A methionine in a β-strand lay at the heart of this site on ZapC, a cell division protein from an unclassified Shewanella. Its flexible, nonpolar side chain offered a resting place to a 66-residue minibinder, which was varied by one or two swaps at a time. All structures and outcomes here were computed, and no affinity was measured.

Target sequence: MLFLPQQDWLWGYNDQYQVLSAHLGAEMEFLTPYTIKQLIPDAKYLQPFTMAQARYYIELIDSMKRQLSLTDALIVQIGLNGTAAKYLLTPQMPKSWFFNASQQCVFSDVGKVVELVTTTNIRAKVLIVDTSLQAASVMLLDESCELSEQKVLHRFDVIKVMHNRLHPMMVEMRYCDIYAA

Starting binder: MRELKFPFFRIRVGNTTAFFTLDDDVLNIYIVDDDDDDDDDVERNIRRILRIIRRYFPGYEFRIRR

The methionine was the target's M28. In the starting model, binder residues F9, I11, F20, Y56 and F57 gathered around it. The binder's first strand paired with the target's strand through backbone hydrogen bonds, binder F8 to target L31 and binder R10 to target E29. To one side, binder F6 lay against the target's Y17, V19 and L31 to P33. To the other, binder L22, F57 and Y60 met the target helix around A73. Each candidate was made from the best design so far, called the template, and compared with it.

The first candidate, I11M/F57P, weakened the modelled interaction. In the binder's first strand, M11 kept the contact with target M28 and also reached E27. The loop residue F57 had covered the target's L2, M28 and A73, whereas proline only grazed D72. The salt bridge from binder R55 to target E27 also disappeared. Losing the aromatic ring was a plausible cause, but the two swaps were not tested separately.

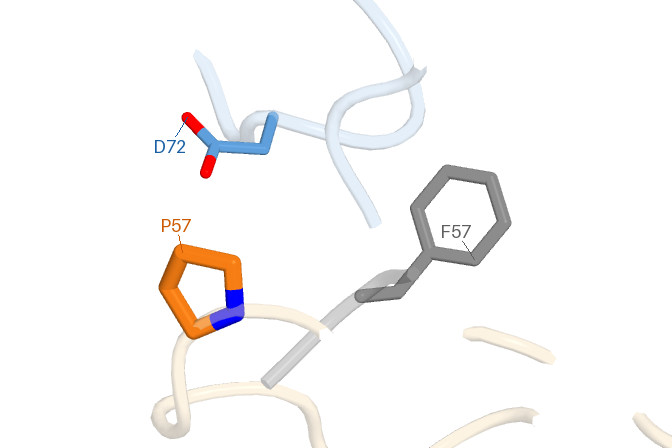
F57P near target D72, with the old binder laid onto the new pose; in the close-ups the old side chain is gray, the new one orange and target residues blue. The close-ups each come from a single predicted structure, whose polar contacts are dashed; the discussion ignores those that don't recur across predictions.

With F9V alone, the modelled interaction also became weaker. From the binder's first strand, the phenylalanine had spanned the target's L24, M28, F30 and Q77, while valine reached only M28. Nearby, binder P7 and F8 changed partners. Valine is hydrophobic and well suited to strands, so the likely shortcoming was its reach across this broad patch.

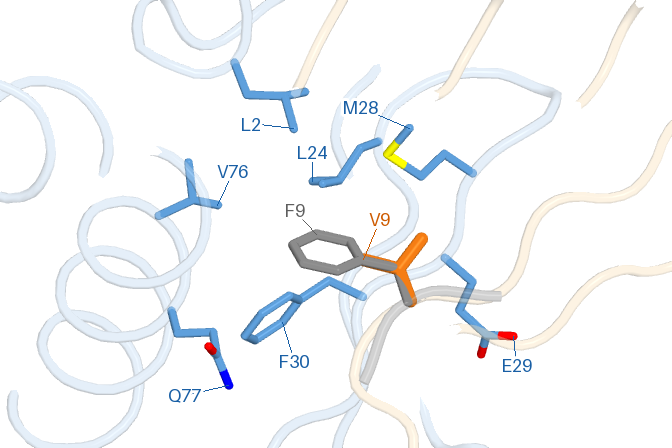
F9V among target residues including L24, M28, F30 and Q77.

F6W/F57W made the modelled interaction much weaker, and the binder could no longer be placed reliably. Both phenylalanines had occupied binder loops, F6 beside the target's Y17 and L31 and F57 beside its M28 and A73. Tryptophan preserves aromatic character but needs more room. Crowding at either position was possible, though no dependable structure existed to show it.

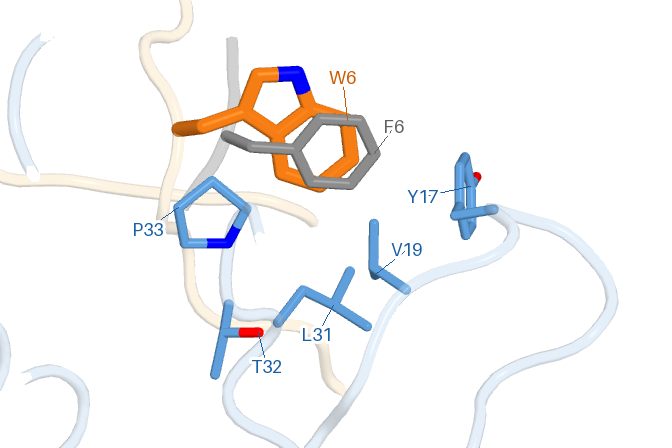
F6W beside target Y17, V19, L31, T32 and P33.

A large loss of modelled strength followed P7L/I52S, again without a trustworthy binding arrangement. The binder's loop residue P7 had touched target F30 and F156, and I52 in its helix had leaned against target E27. Leucine removed proline's constraint on the backbone, while serine removed nonpolar bulk and is less favorable in a helix. Either change could have been responsible.

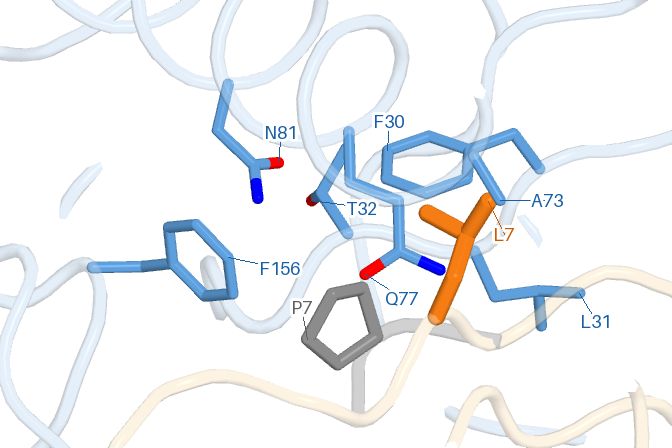
P7L near target F30, L31, T32 and F156, with the variant laid onto the earlier design's pose.

F6Y/F8L left the modelled interaction about as strong as before, so the template was retained. Binder Y6 still met the target's V19, L31 and P33, but not Y17 or T32. Binder L8 gave up the ring's contacts with target Y17 and L31 while preserving the backbone hydrogen bond to L31. Because strand pairing uses main-chain atoms, it can survive a change of side chain, which may explain this tolerance.

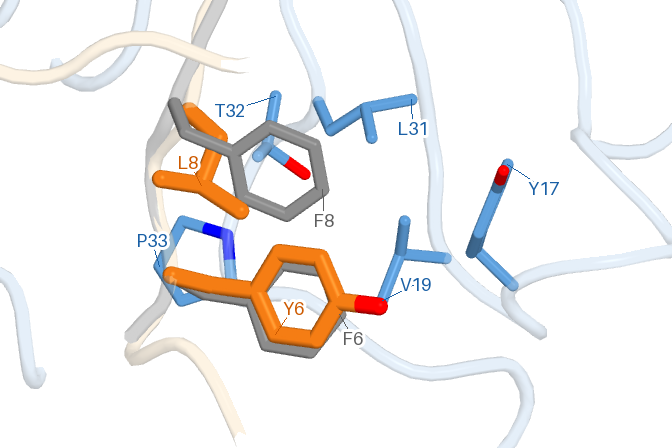
F6Y and F8L with target Y17, V19, L31, T32 and P33.

For F9H/Y56I, the modelled interaction was far weaker and the binder's position uncertain. Histidine brought a smaller, polar ring to the mostly nonpolar patch that binder F9 had covered. Isoleucine replaced a helix tyrosine that had rested on the target's L2 and M28. A mismatch at position 9 would agree with the valine result, although this pair could not establish it.

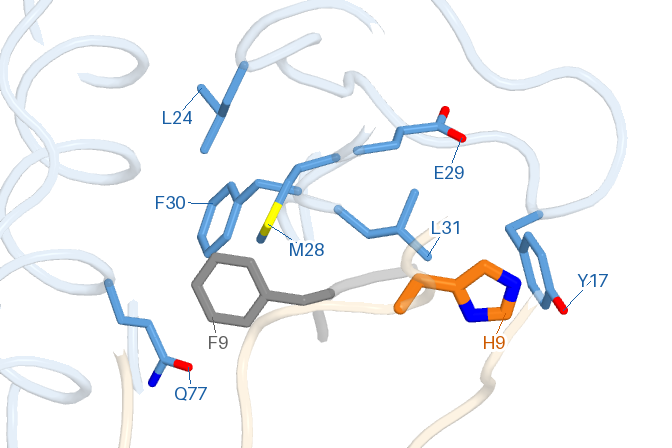
F9H amid target residues including L24, M28, F30 and Q77.

F6Y/L22H strengthened the modelled interaction and became the template. Binder Y6 kept the phenylalanine's contacts and added a hydrogen bond to the backbone of target Y17. In the binder's second strand, H22 still lay against the target's A73, L74 and Q77, and it formed a hydrogen bond to target R155. Elsewhere, binder T21 gained a hydrogen bond to target Q77, and binder R48 a salt bridge to target E27. Each swap thus added a polar bond while preserving packing, a reasonable explanation for the gain, though neither could be credited alone.

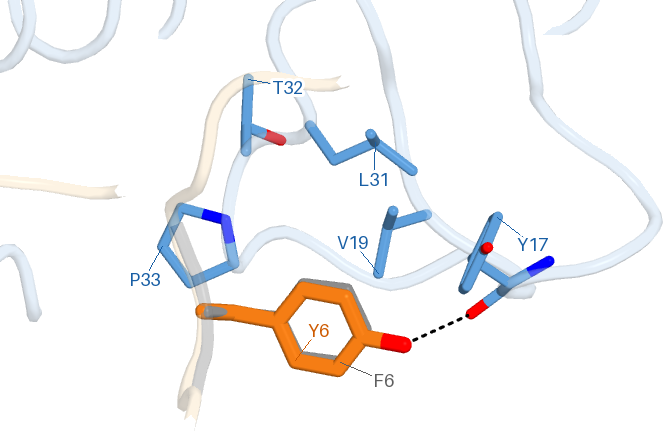
F6Y against target Y17, V19, L31, T32 and P33.

The modelled interaction weakened sharply with H22T/F57M. Binder T22 retained only target A73, losing L74, Q77 and the bond to R155, and the neighboring bond from binder T21 to target Q77 went too. Binder M57 touched target A73 but not D72, whereas the phenylalanine in this template had met both. Together the swaps appeared to leave the target helix poorly covered.

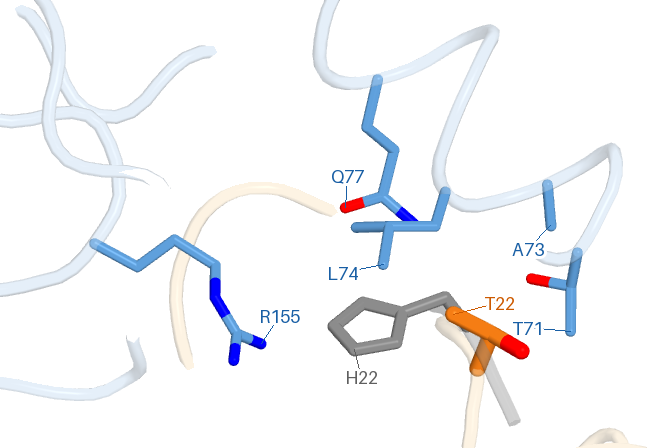
H22T facing target T71, A73, L74, Q77 and R155.

The single swap I11F produced a much weaker modelled interaction, with no reliable placement of the binder. The isoleucine had projected from the binder's first strand onto target M28. Phenylalanine is also hydrophobic, but its rigid ring may not have fitted among the other side chains clustered there. An aromatic residue that suited position 9 was therefore a poor choice two positions along the same strand.

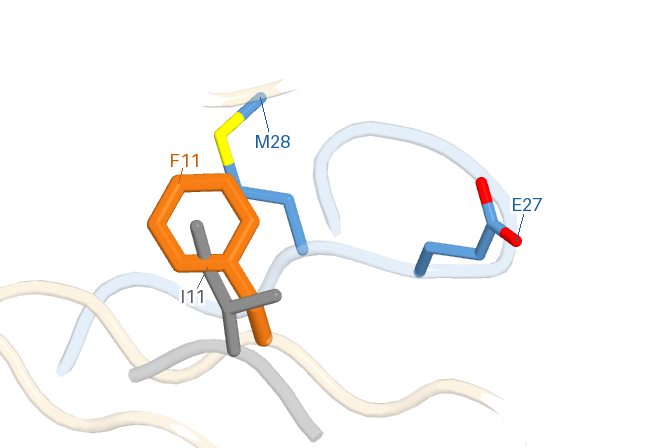
I11F next to target E27 and M28.

Y6E/F57V likewise weakened the modelled interaction greatly and left the arrangement unresolved. Glutamate put a negative charge where binder Y6 had covered target Y17, V19 and L31. Valine shortened the side chain with which binder position 57 had reached target D72 and A73. Both swaps removed a ring from the interface, and their costs could not be separated.

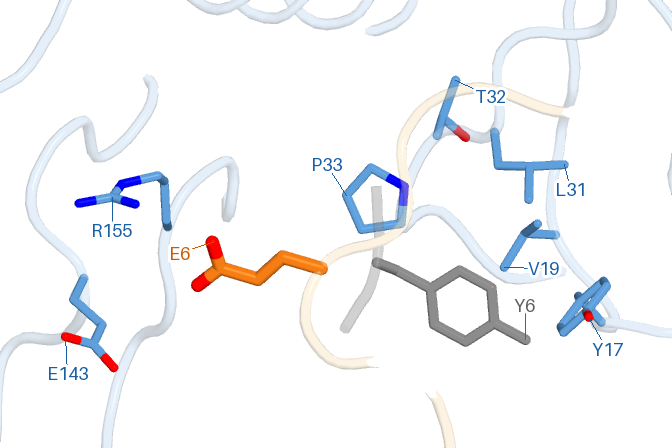
Y6E near target residues including Y17, V19, L31 and P33.

R10Q/Y60P gave a weaker modelled interaction. Binder Q10 kept the backbone bond to target E29 and made a hydrogen bond to target Y17, but a neutral side chain could not maintain the salt bridge with E29. In a binder loop, Y60 had rested against target T71 and A73, hydrogen bonding to T71 and to the backbone of A73. Proline made no lasting contact. The candidate had thus lost polar anchors in two separate regions, and either loss might have mattered.

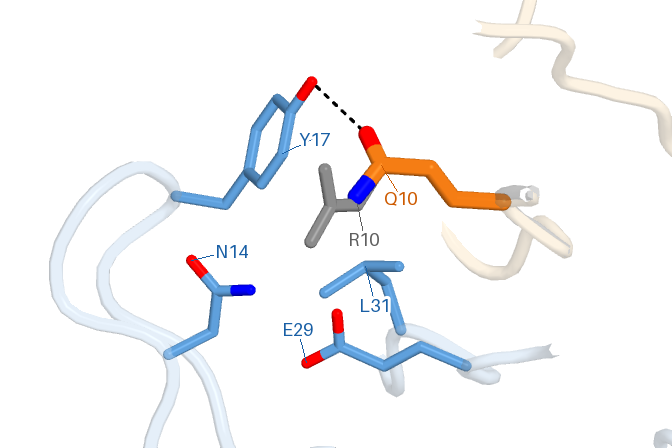
R10Q with target N14, Y17, E29 and L31.

P7S/F57D weakened the modelled interaction so much that no dependable complex emerged. Binder P7 had been nestled against the target's F30, T32, P33 and F156, and serine offered less nonpolar surface and a looser backbone. Aspartate at binder position 57 would have introduced a negative charge near target D72. Both a more flexible loop and charge repulsion were possible explanations.

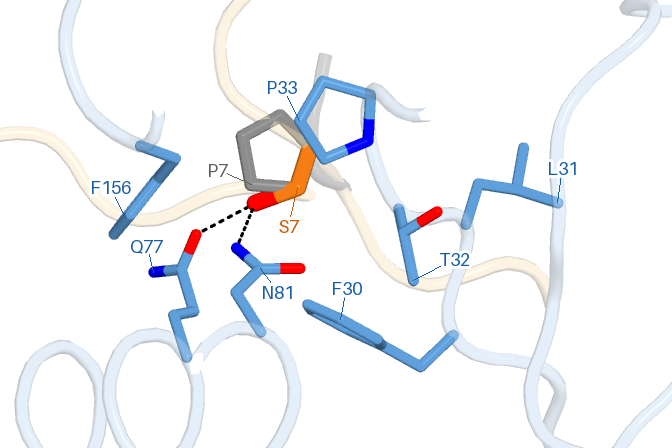
P7S near target residues including F30, T32, P33 and F156.

Y56V made the modelled interaction stronger and was carried into the template. In the binder's helix, valine kept the tyrosine's contact with target M28 and added one with target F3. Binder R12 formed a new backbone hydrogen bond with target E27, extending the strand pairing, and binder F57 reached target V76. Some contacts were lost, including binder F20 with target M28 and the salt bridge from binder R55 to target E27. The smaller side chain may have let the partners settle together more favorably.

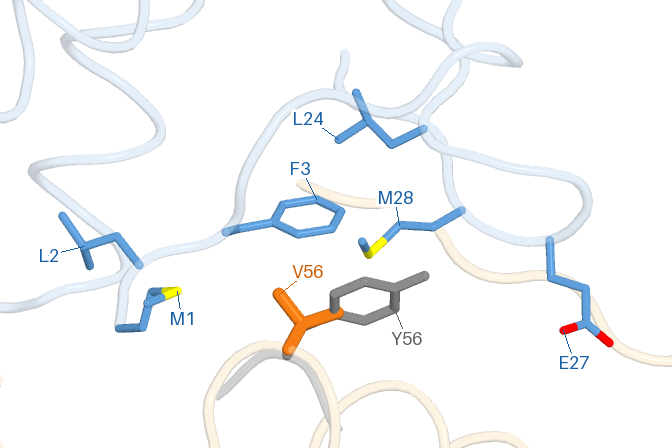
Y56V among target M1, L2, F3, L24, E27 and M28.

V56I, which added just one carbon at the same position, weakened the modelled interaction. Isoleucine touched the same target residues as valine, F3 and M28, so the contacts did not explain the difference. With valine preferred over both tyrosine and isoleucine, a limit on space was a reasonable inference.

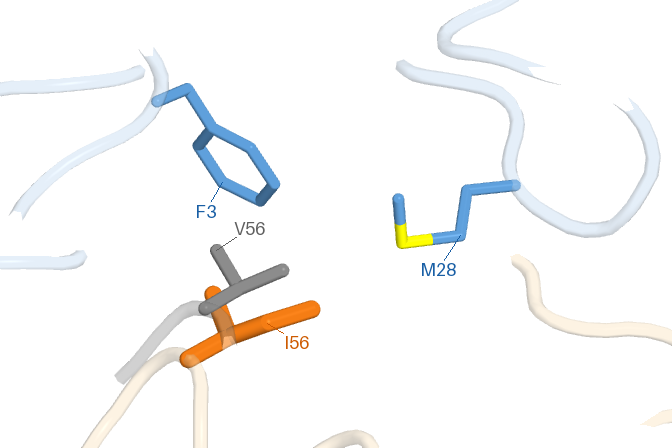
V56I beside target F3 and M28.

A stronger modelled interaction came from R10K/V13I, which became the new template. Both swaps lay in the binder's first strand. K10 preserved the backbone bond and salt bridge to target E29, while giving up arginine's contacts with target Q16 and Y17. I13 rested against target E27, which valine had only brushed. The binder also shifted, with its P7 moving from the target's F30, T32 and P33 to Y17 and L31, and its F8 meeting target F30. The gain could have come from either swap or from this rearrangement.

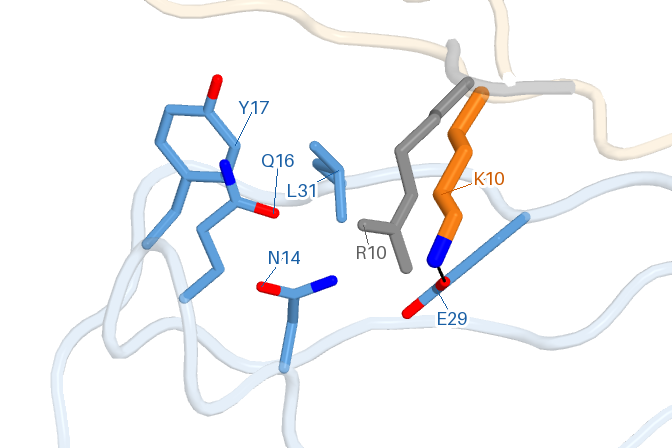
R10K with target N14, Q16, Y17, E29 and L31.

Y6K brought no appreciable change in the modelled interaction and was not adopted. In the shifted arrangement, binder Y6 touched only target Y17, and lysine did the same, presumably through its hydrocarbon chain. This loop position had apparently become less demanding once it no longer covered a broad patch.

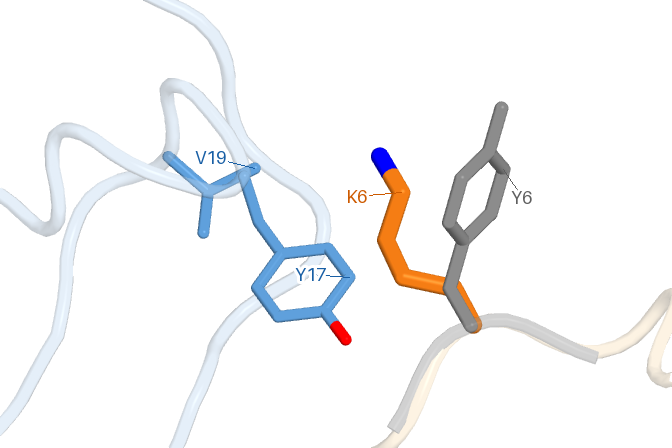
Y6K next to target Y17 and V19.

With I52R/F57A, the modelled interaction became far weaker, and the binder had no well-defined position. By then binder I52 lay against target M28, and binder F57 spanned the target's L2, D72, A73 and V76. Arginine brought a charge to a nonpolar contact, and alanine removed the whole ring. Either could have disrupted the packing.

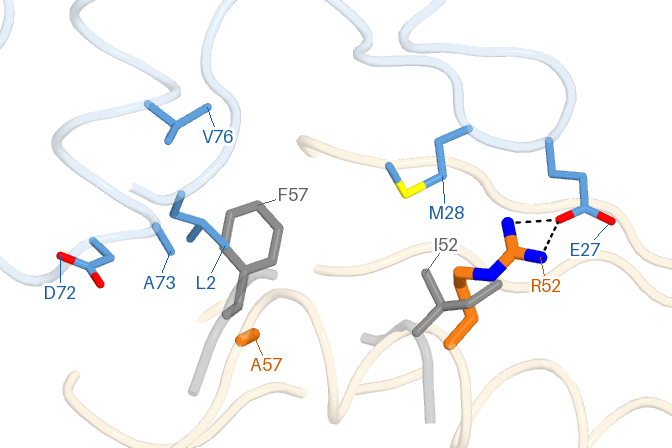
F57A and I52R near target L2, E27, M28, D72, A73 and V76.

The best design overall was therefore the template completed by R10K/V13I. It carried F6Y/R10K/V13I/L22H/Y56V, and its modelled interaction was far stronger than that of the starting binder, with a confidently predicted interface.

Final binder: MRELKYPFFKIRIGNTTAFFTHDDDVLNIYIVDDDDDDDDDVERNIRRILRIIRRVFPGYEFRIRR

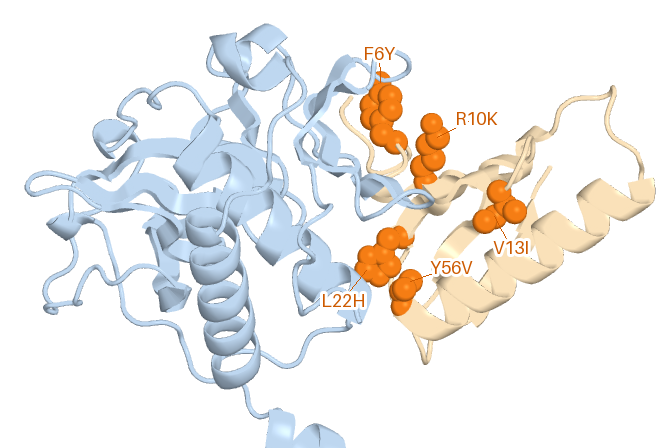
The whole final complex, with the target pale blue, the binder pale orange and the side chains that differ from the start shown as orange spheres.

For this target, the predictions favored a binder strand paired with the ZapC strand, with backbone bonds from binder positions 8, 10 and 12 to target L31, E29 and E27. They favored phenylalanine at binder position 9, covering the target's L2, L24, M28 and F30, and a compact valine at 56. The best design also placed positive side chains at 10 and 48, opposite target E29 and E27, and isoleucines at 13 and 52, against target E27 and M28. Along the target helix, it used histidine at 22, by then hydrogen bonded to target Q77, phenylalanine at 57 and tyrosine at 60. Position 6 accepted tyrosine or lysine in the final arrangement.

The clearest swaps to avoid, each tested alone, were valine at binder position 9, phenylalanine at 11 and isoleucine in place of valine at 56. Every candidate that replaced binder P7, I52, F57 or Y60 also had a weaker modelled interaction, but always with a second swap, so the case for keeping those residues was less direct. Overall, the predictions favored nonpolar side chains of closely matched size around target M28, bordered by hydrogen bonds and complementary charges.